# A helical minibinder on the loops of a Devosia DUF3828 protein

The starting design is an 80-residue minibinder that lays two helices against a mostly loop-built surface of its target, a DUF3828 domain-containing protein from Devosia sp.

Target sequence: MRPVITTILFSTLCLPAAAQPVTLTPQQVGQIFCIARLGNDMAPVGGLLTADLAATISAAEARNEEVRRGHPDEKPPLGDGIPWQAFPDYADQCEAGKVTFMMDEARVALDYAFTTYPDAGFTDTLSLRLVEDPLGTRVWRIDDIAYANGANLRAALASAFLD

Starting binder: SDEEFEKVMRKFLRIKGYLEEAMRLGNLDWSIVLAKYIVGMLSYHLKNSEFTPEQRRILEEKLAEVKRILAELEAEKARQ

On the binder's first helix, Arg14 forms a salt bridge with target Asp89, while Ile15 and Tyr18 rest on target Phe87 and Pro88, respectively. Asn27, in the connecting loop, hydrogen-bonds to the backbone of target Asn149.

The second helix supplies most of the packing. Trp30 lies against the target's Ala86, Phe87, Phe122, Ala148 and Asn149, and Tyr37 spans its Phe87, Phe114, Tyr117 and Ala120. Leu34 also meets target Phe87, Lys36 leans on Asp119 and Ala120, Met41 touches Tyr117, and Tyr44 covers Thr116 and Tyr117.

Every structure here is computed, and every binding outcome is inferred from those structures without any measurement. Each design mutates the parent, meaning the best binder so far, and is compared with it.

## Around target Asp89 and Tyr117

The predicted affinity conferred by arginine 14 to methionine with tyrosine 37 to serine trails the parent's by far. Methionine lacks the charge that pairs with target Asp89, and serine is too short to replace a ring spanning both target loops. No reliable bound arrangement emerges, and either loss could be responsible.

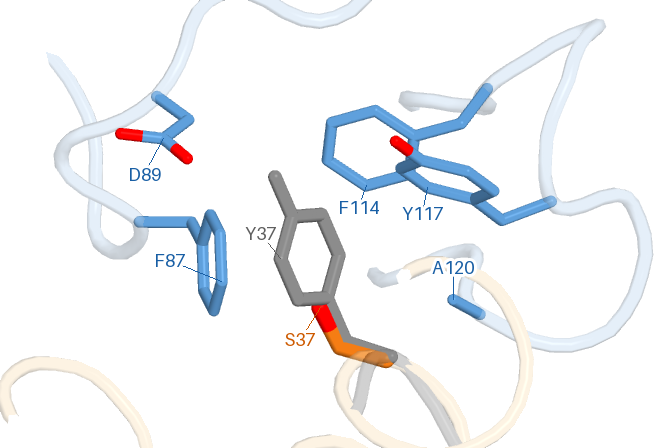
Tyrosine 37 to serine, overlaid on the parent's pose near target Phe87, Phe114 and Tyr117, with the old side chain gray, the new one orange and target residues blue. Here and below, any dashes link polar atoms that lie close in one sampled model; some don't hold up in repeat predictions, and the text doesn't count them.

Incorporating lysine 11 to glutamine and histidine 45 to tyrosine is expected to reduce affinity sharply. In the parent, Lys11 only grazes target Asp89, and His45 only grazes target Tyr117. The variant has no convincing placement on the target, a larger effect than such faint contacts explain.

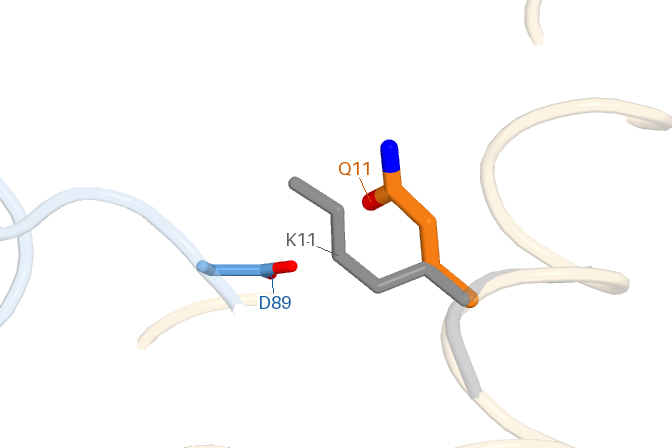
Lysine 11 to glutamine, overlaid on the parent's pose beside target Asp89.

With lysine 11 to tyrosine alone, the binder is predicted to hold the target far more loosely, and again its position is uncertain. Both replacements at this site remove a positive charge near target Asp89, so electrostatic attraction may matter more than the light contact suggests.

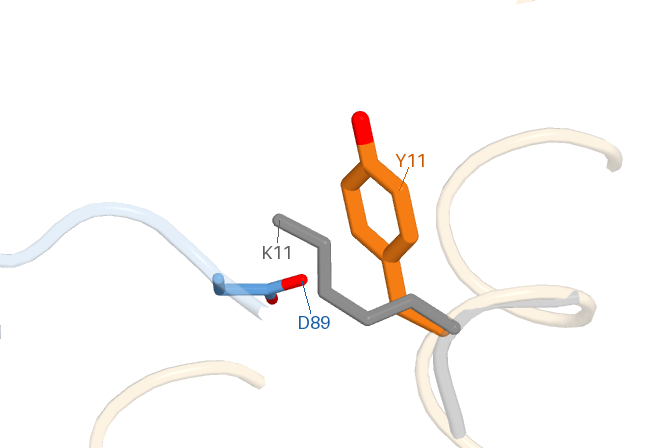
Lysine 11 to tyrosine, overlaid on the parent's pose beside target Asp89.

If glutamate 20 to aspartate and glycine 40 to serine are introduced, the computed verdict for binding is improvement. Position 20 has no steady target contact in either form. Gly40 hardly reaches target Tyr117, whereas Ser40 packs against it. Binder His45 also gains a hydrogen bond to that tyrosine, while Lys36 leaves target Asp119 and Ala120. Serine plausibly fills a small gap, although its contribution is not isolated. Both mutations pass into the new parent.

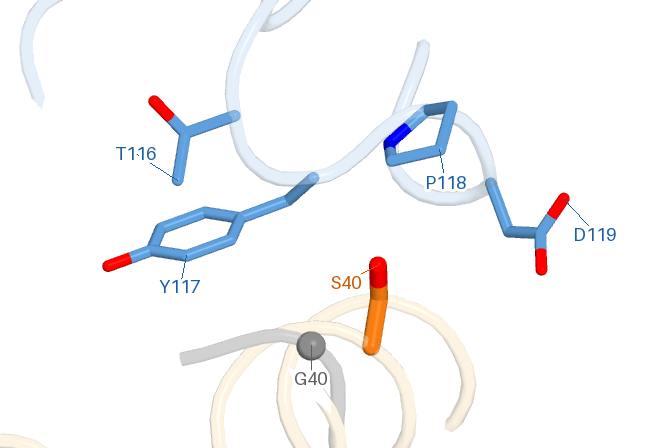
Glycine 40 to serine, with target Thr116, Tyr117, Pro118 and Asp119.

## The ridge of target Phe87 and Pro88

The modelled affinity conferred by tyrosine 18 to histidine with serine 49 to aspartate exceeds the parent's. Loop position 49 makes no lasting target contact before or after. His18 sits on target Pro88 as tyrosine does, but its neighbors adjust: Arg14 gains a hydrogen bond to the proline's backbone, Ile15 moves from target Phe87 to Pro88, and Val33 meets Phe87. The smaller ring may let the helices settle more closely around this ridge. Both mutations are carried forward.

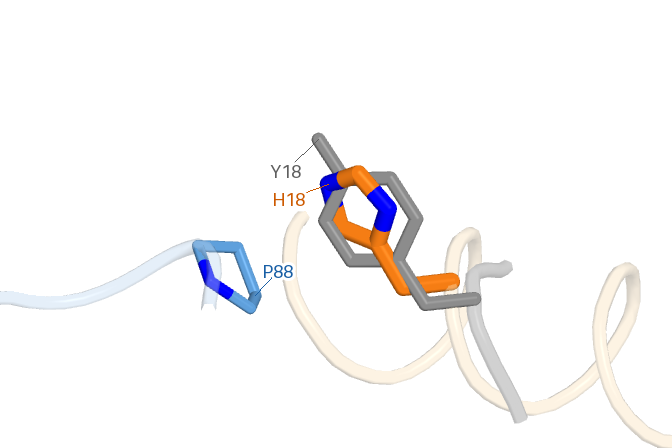
Tyrosine 18 to histidine, beside target Pro88.

Incorporating arginine 14 to alanine and leucine 34 to lysine is predicted to lower affinity greatly. Alanine gives up both the salt bridge to target Asp89 and the backbone hydrogen bond at Pro88. Lys34 still lies against target Phe87, but brings a charge to a nonpolar contact. The first helix also shifts: Ile15 and His18 leave target Pro88, Lys11 loses the salt bridge it makes with Asp89 in this parent, and both Lys11 and Ile15 meet target Tyr90, with Ile15 returning to Phe87. Either mutation could drive the rearrangement.

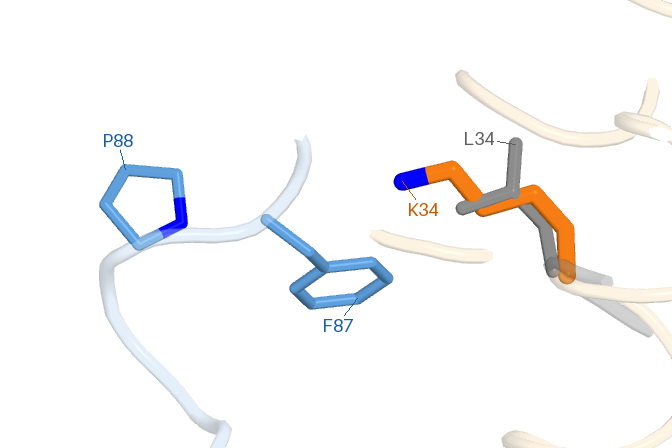
Leucine 34 to lysine, with target Phe87 and Pro88.

With histidine 18 to tyrosine, the binder is expected to grip the target more loosely. Tyrosine still covers target Pro88, but Ile15 slips back to Phe87 and Val33 loses its contact there. Because Asp49 remains, this reversal isolates a preference for histidine, perhaps because its compact ring leaves room for neighboring side chains.

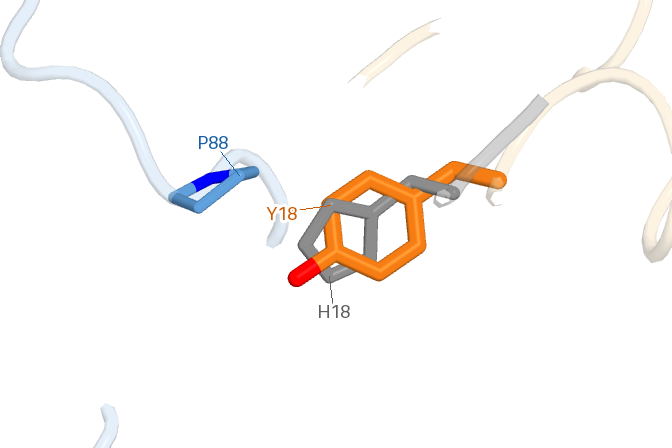
Histidine 18 to tyrosine, beside target Pro88.

## Between target Phe87 and Tyr117

If tyrosine 37 to phenylalanine and tyrosine 44 to phenylalanine are introduced, the predicted result is impaired binding. Phe44 keeps its contacts with target Thr116 and Tyr117, and Phe37 keeps most of the tyrosine's packing. However, Tyr37 in this parent also touches and hydrogen-bonds to target Asp89, and phenylalanine does neither. Ile15 again moves from target Pro88 to Phe87, and Val33 disengages. The missing hydroxyl at position 37 is a likely cause, though position 44 may contribute.

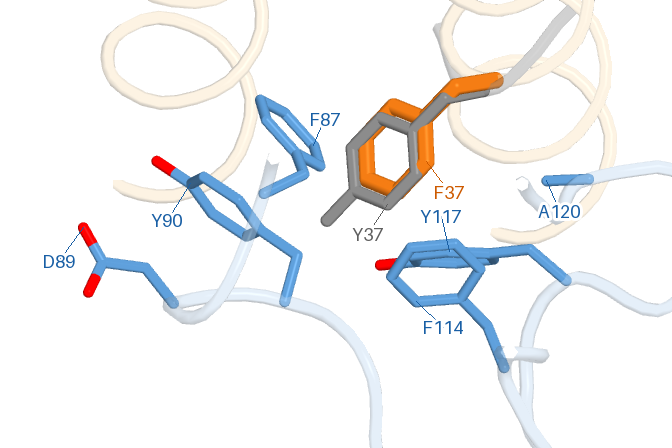
Tyrosine 37 to phenylalanine, among target Phe87, Asp89, Phe114, Tyr117 and Ala120.

The computed affinity conferred by tyrosine 37 to asparagine falls far below the parent's, and the model cannot place the binder with confidence. Asparagine can form hydrogen bonds, but lacks the reach and broad surface with which tyrosine meets target Phe87, Phe114 and Tyr117. Polarity alone appears insufficient here.

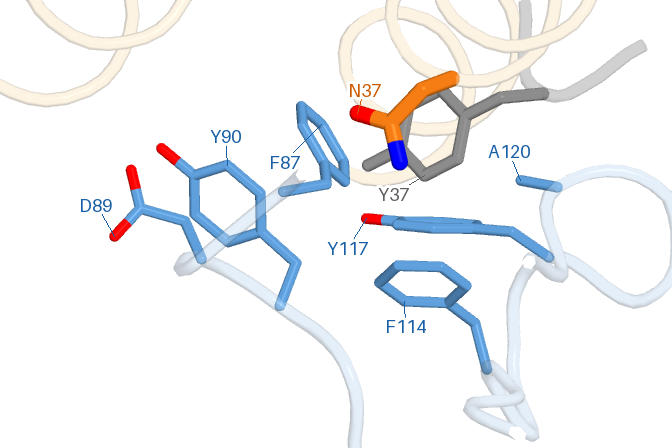
Tyrosine 37 to asparagine, among target Phe87, Asp89, Phe114, Tyr117 and Ala120.

Incorporating isoleucine 15 to glutamate together with tyrosine 37 to asparagine is expected to cut affinity steeply. Glutamate puts a charge where isoleucine rests on target Pro88, and no dependable complex results. Since Asn37 has that effect by itself, this design says little about position 15.

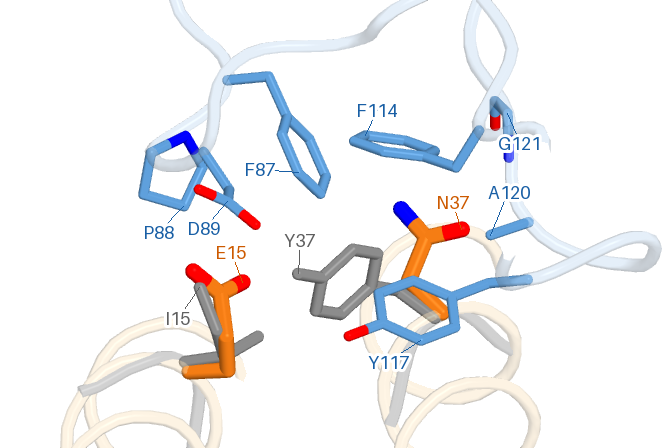
Tyrosine 37 to asparagine and isoleucine 15 to glutamate, overlaid on the parent's pose near target Phe87, Pro88, Asp89 and Tyr117.

With valine 33 to isoleucine, the binder is predicted to hold the target far more tightly. Both side chains pack against target Phe87, so the contact partner does not change. Isoleucine keeps valine's branched, nonpolar character and adds one carbon, which probably fills the space beside the ring more completely. This design becomes the parent.

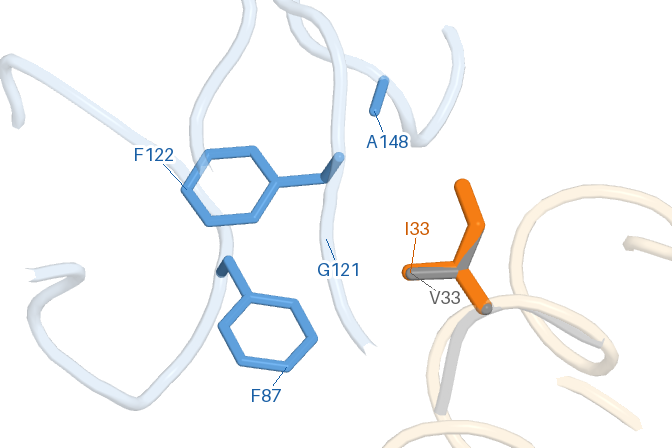
Valine 33 to isoleucine, with target Phe87, Gly121, Phe122 and Ala148.

## Across the target's loops, from Ala86 to Asn149

If arginine 14 to tyrosine and asparagine 27 to glycine are introduced, the modelled verdict for binding is severe impairment. In this parent, both residues hydrogen-bond to the target's backbone, Arg14 at Pro88 and Asn27 at Asn149. Tyr14 merely packs on the proline, and Gly27 makes no steady contact. The added packing seems a poor exchange for these bonds, though their separate worth is unknown.

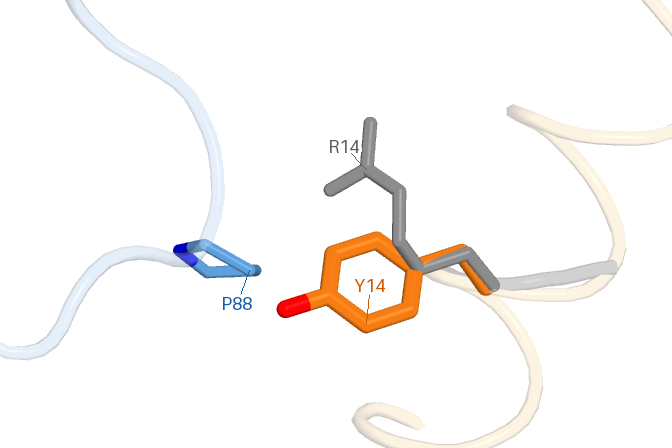
Arginine 14 to tyrosine, beside target Pro88.

The expected affinity conferred by lysine 11 to phenylalanine with tryptophan 30 to glutamine is far weaker than the parent's. Lys11 now hydrogen-bonds to target Tyr117, which phenylalanine's side chain cannot do. Glutamine offers little to replace the broad indole lying against target Ala86, Phe87, Ala148 and Asn149. The variant finds no trustworthy binding position, and either change may suffice to cause that.

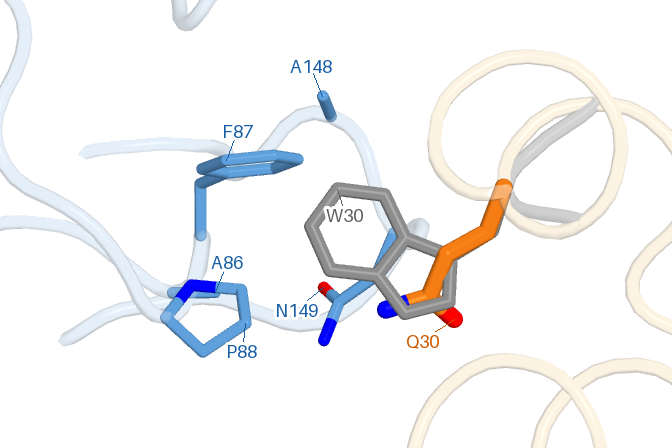
Tryptophan 30 to glutamine, overlaid on the parent's pose near target Ala86, Phe87, Ala148 and Asn149.

Incorporating leucine 34 to tyrosine and histidine 45 to glutamine is predicted to reduce affinity heavily. In the parent, Leu34 fits against target Phe87 and Pro88, and His45 hydrogen-bonds to target Tyr117. Tyrosine may crowd the ridge, and glutamine may miss histidine's bonding geometry, but the modelled complex is too uncertain to tell.

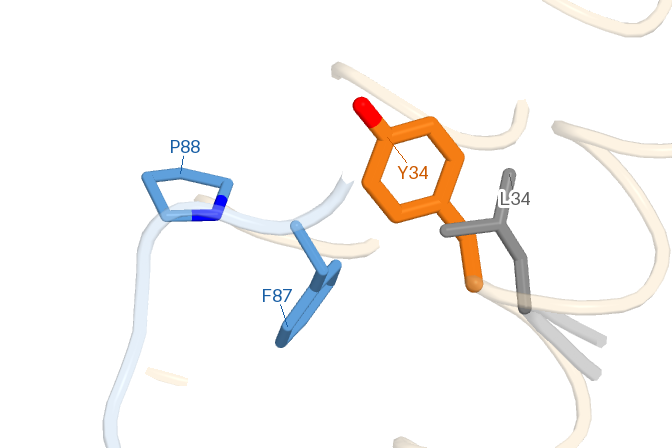
Leucine 34 to tyrosine, with target Phe87 and Pro88.

With leucine 34 to alanine and tyrosine 37 to alanine, the binder is expected to bind far more loosely. Two methyl groups replace the side chains that flank target Phe87, and the hydroxyl that bonds to Asp89 disappears. No credible docking remains, consistent with a hollowed-out interface center.

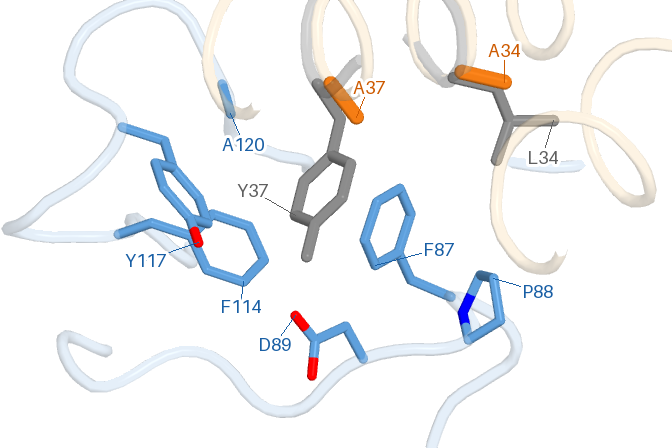
Tyrosine 37 to alanine and leucine 34 to alanine, overlaid on the parent's pose near target Phe87, Pro88, Asp89 and Tyr117.

## What the target asks of a binder

The best design overall is the one that introduces Ile33, while retaining His18, Asp20, Ser40 and Asp49 from earlier parents. Its interface is modelled with confidence, and its predicted binding is far better than that of the starting design.

Final binder: SDEEFEKVMRKFLRIKGHLDEAMRLGNLDWSIILAKYIVSMLSYHLKNDEFTPEQRRILEEKLAEVKRILAELEAEKARQ

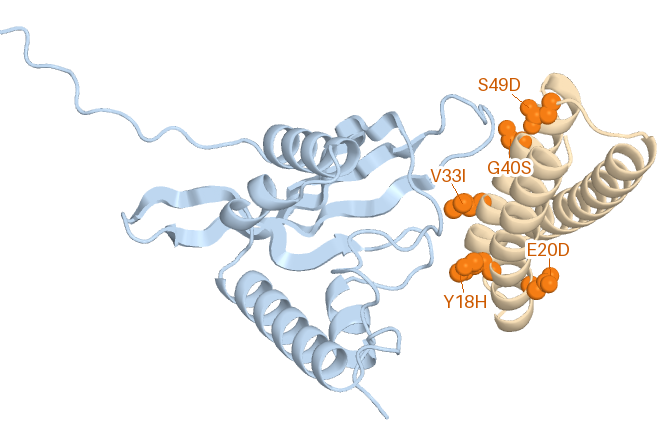
The final complex, with the target pale blue, the binder pale orange and side chains that differ from the start as orange spheres.

The predictions favor close nonpolar packing around target Phe87 and Pro88, supplied by binder Ile15, Trp30, Ile33 and Leu34, with compact histidine preferred to tyrosine at position 18. They favor tyrosine at binder position 37, where the ring bridges two target loops and the hydroxyl reaches Asp89. Target Tyr117 is met by packing from Ser40, Met41 and Tyr44 and by hydrogen bonds from Lys11 and His45, while Arg14 and Asn27 bond to the target's backbone.

Single mutations give the clearest support to Lys11, His18, Ile33 and Tyr37. Evidence for the other positions comes from paired changes or contacts alone, and Asp20 and Asp49 have no demonstrated role. The predictions argue against shrinking position 37 or removing the charge at position 11 and, less directly, against replacing Arg14 or Trp30 or making position 34 charged, tiny or bulky.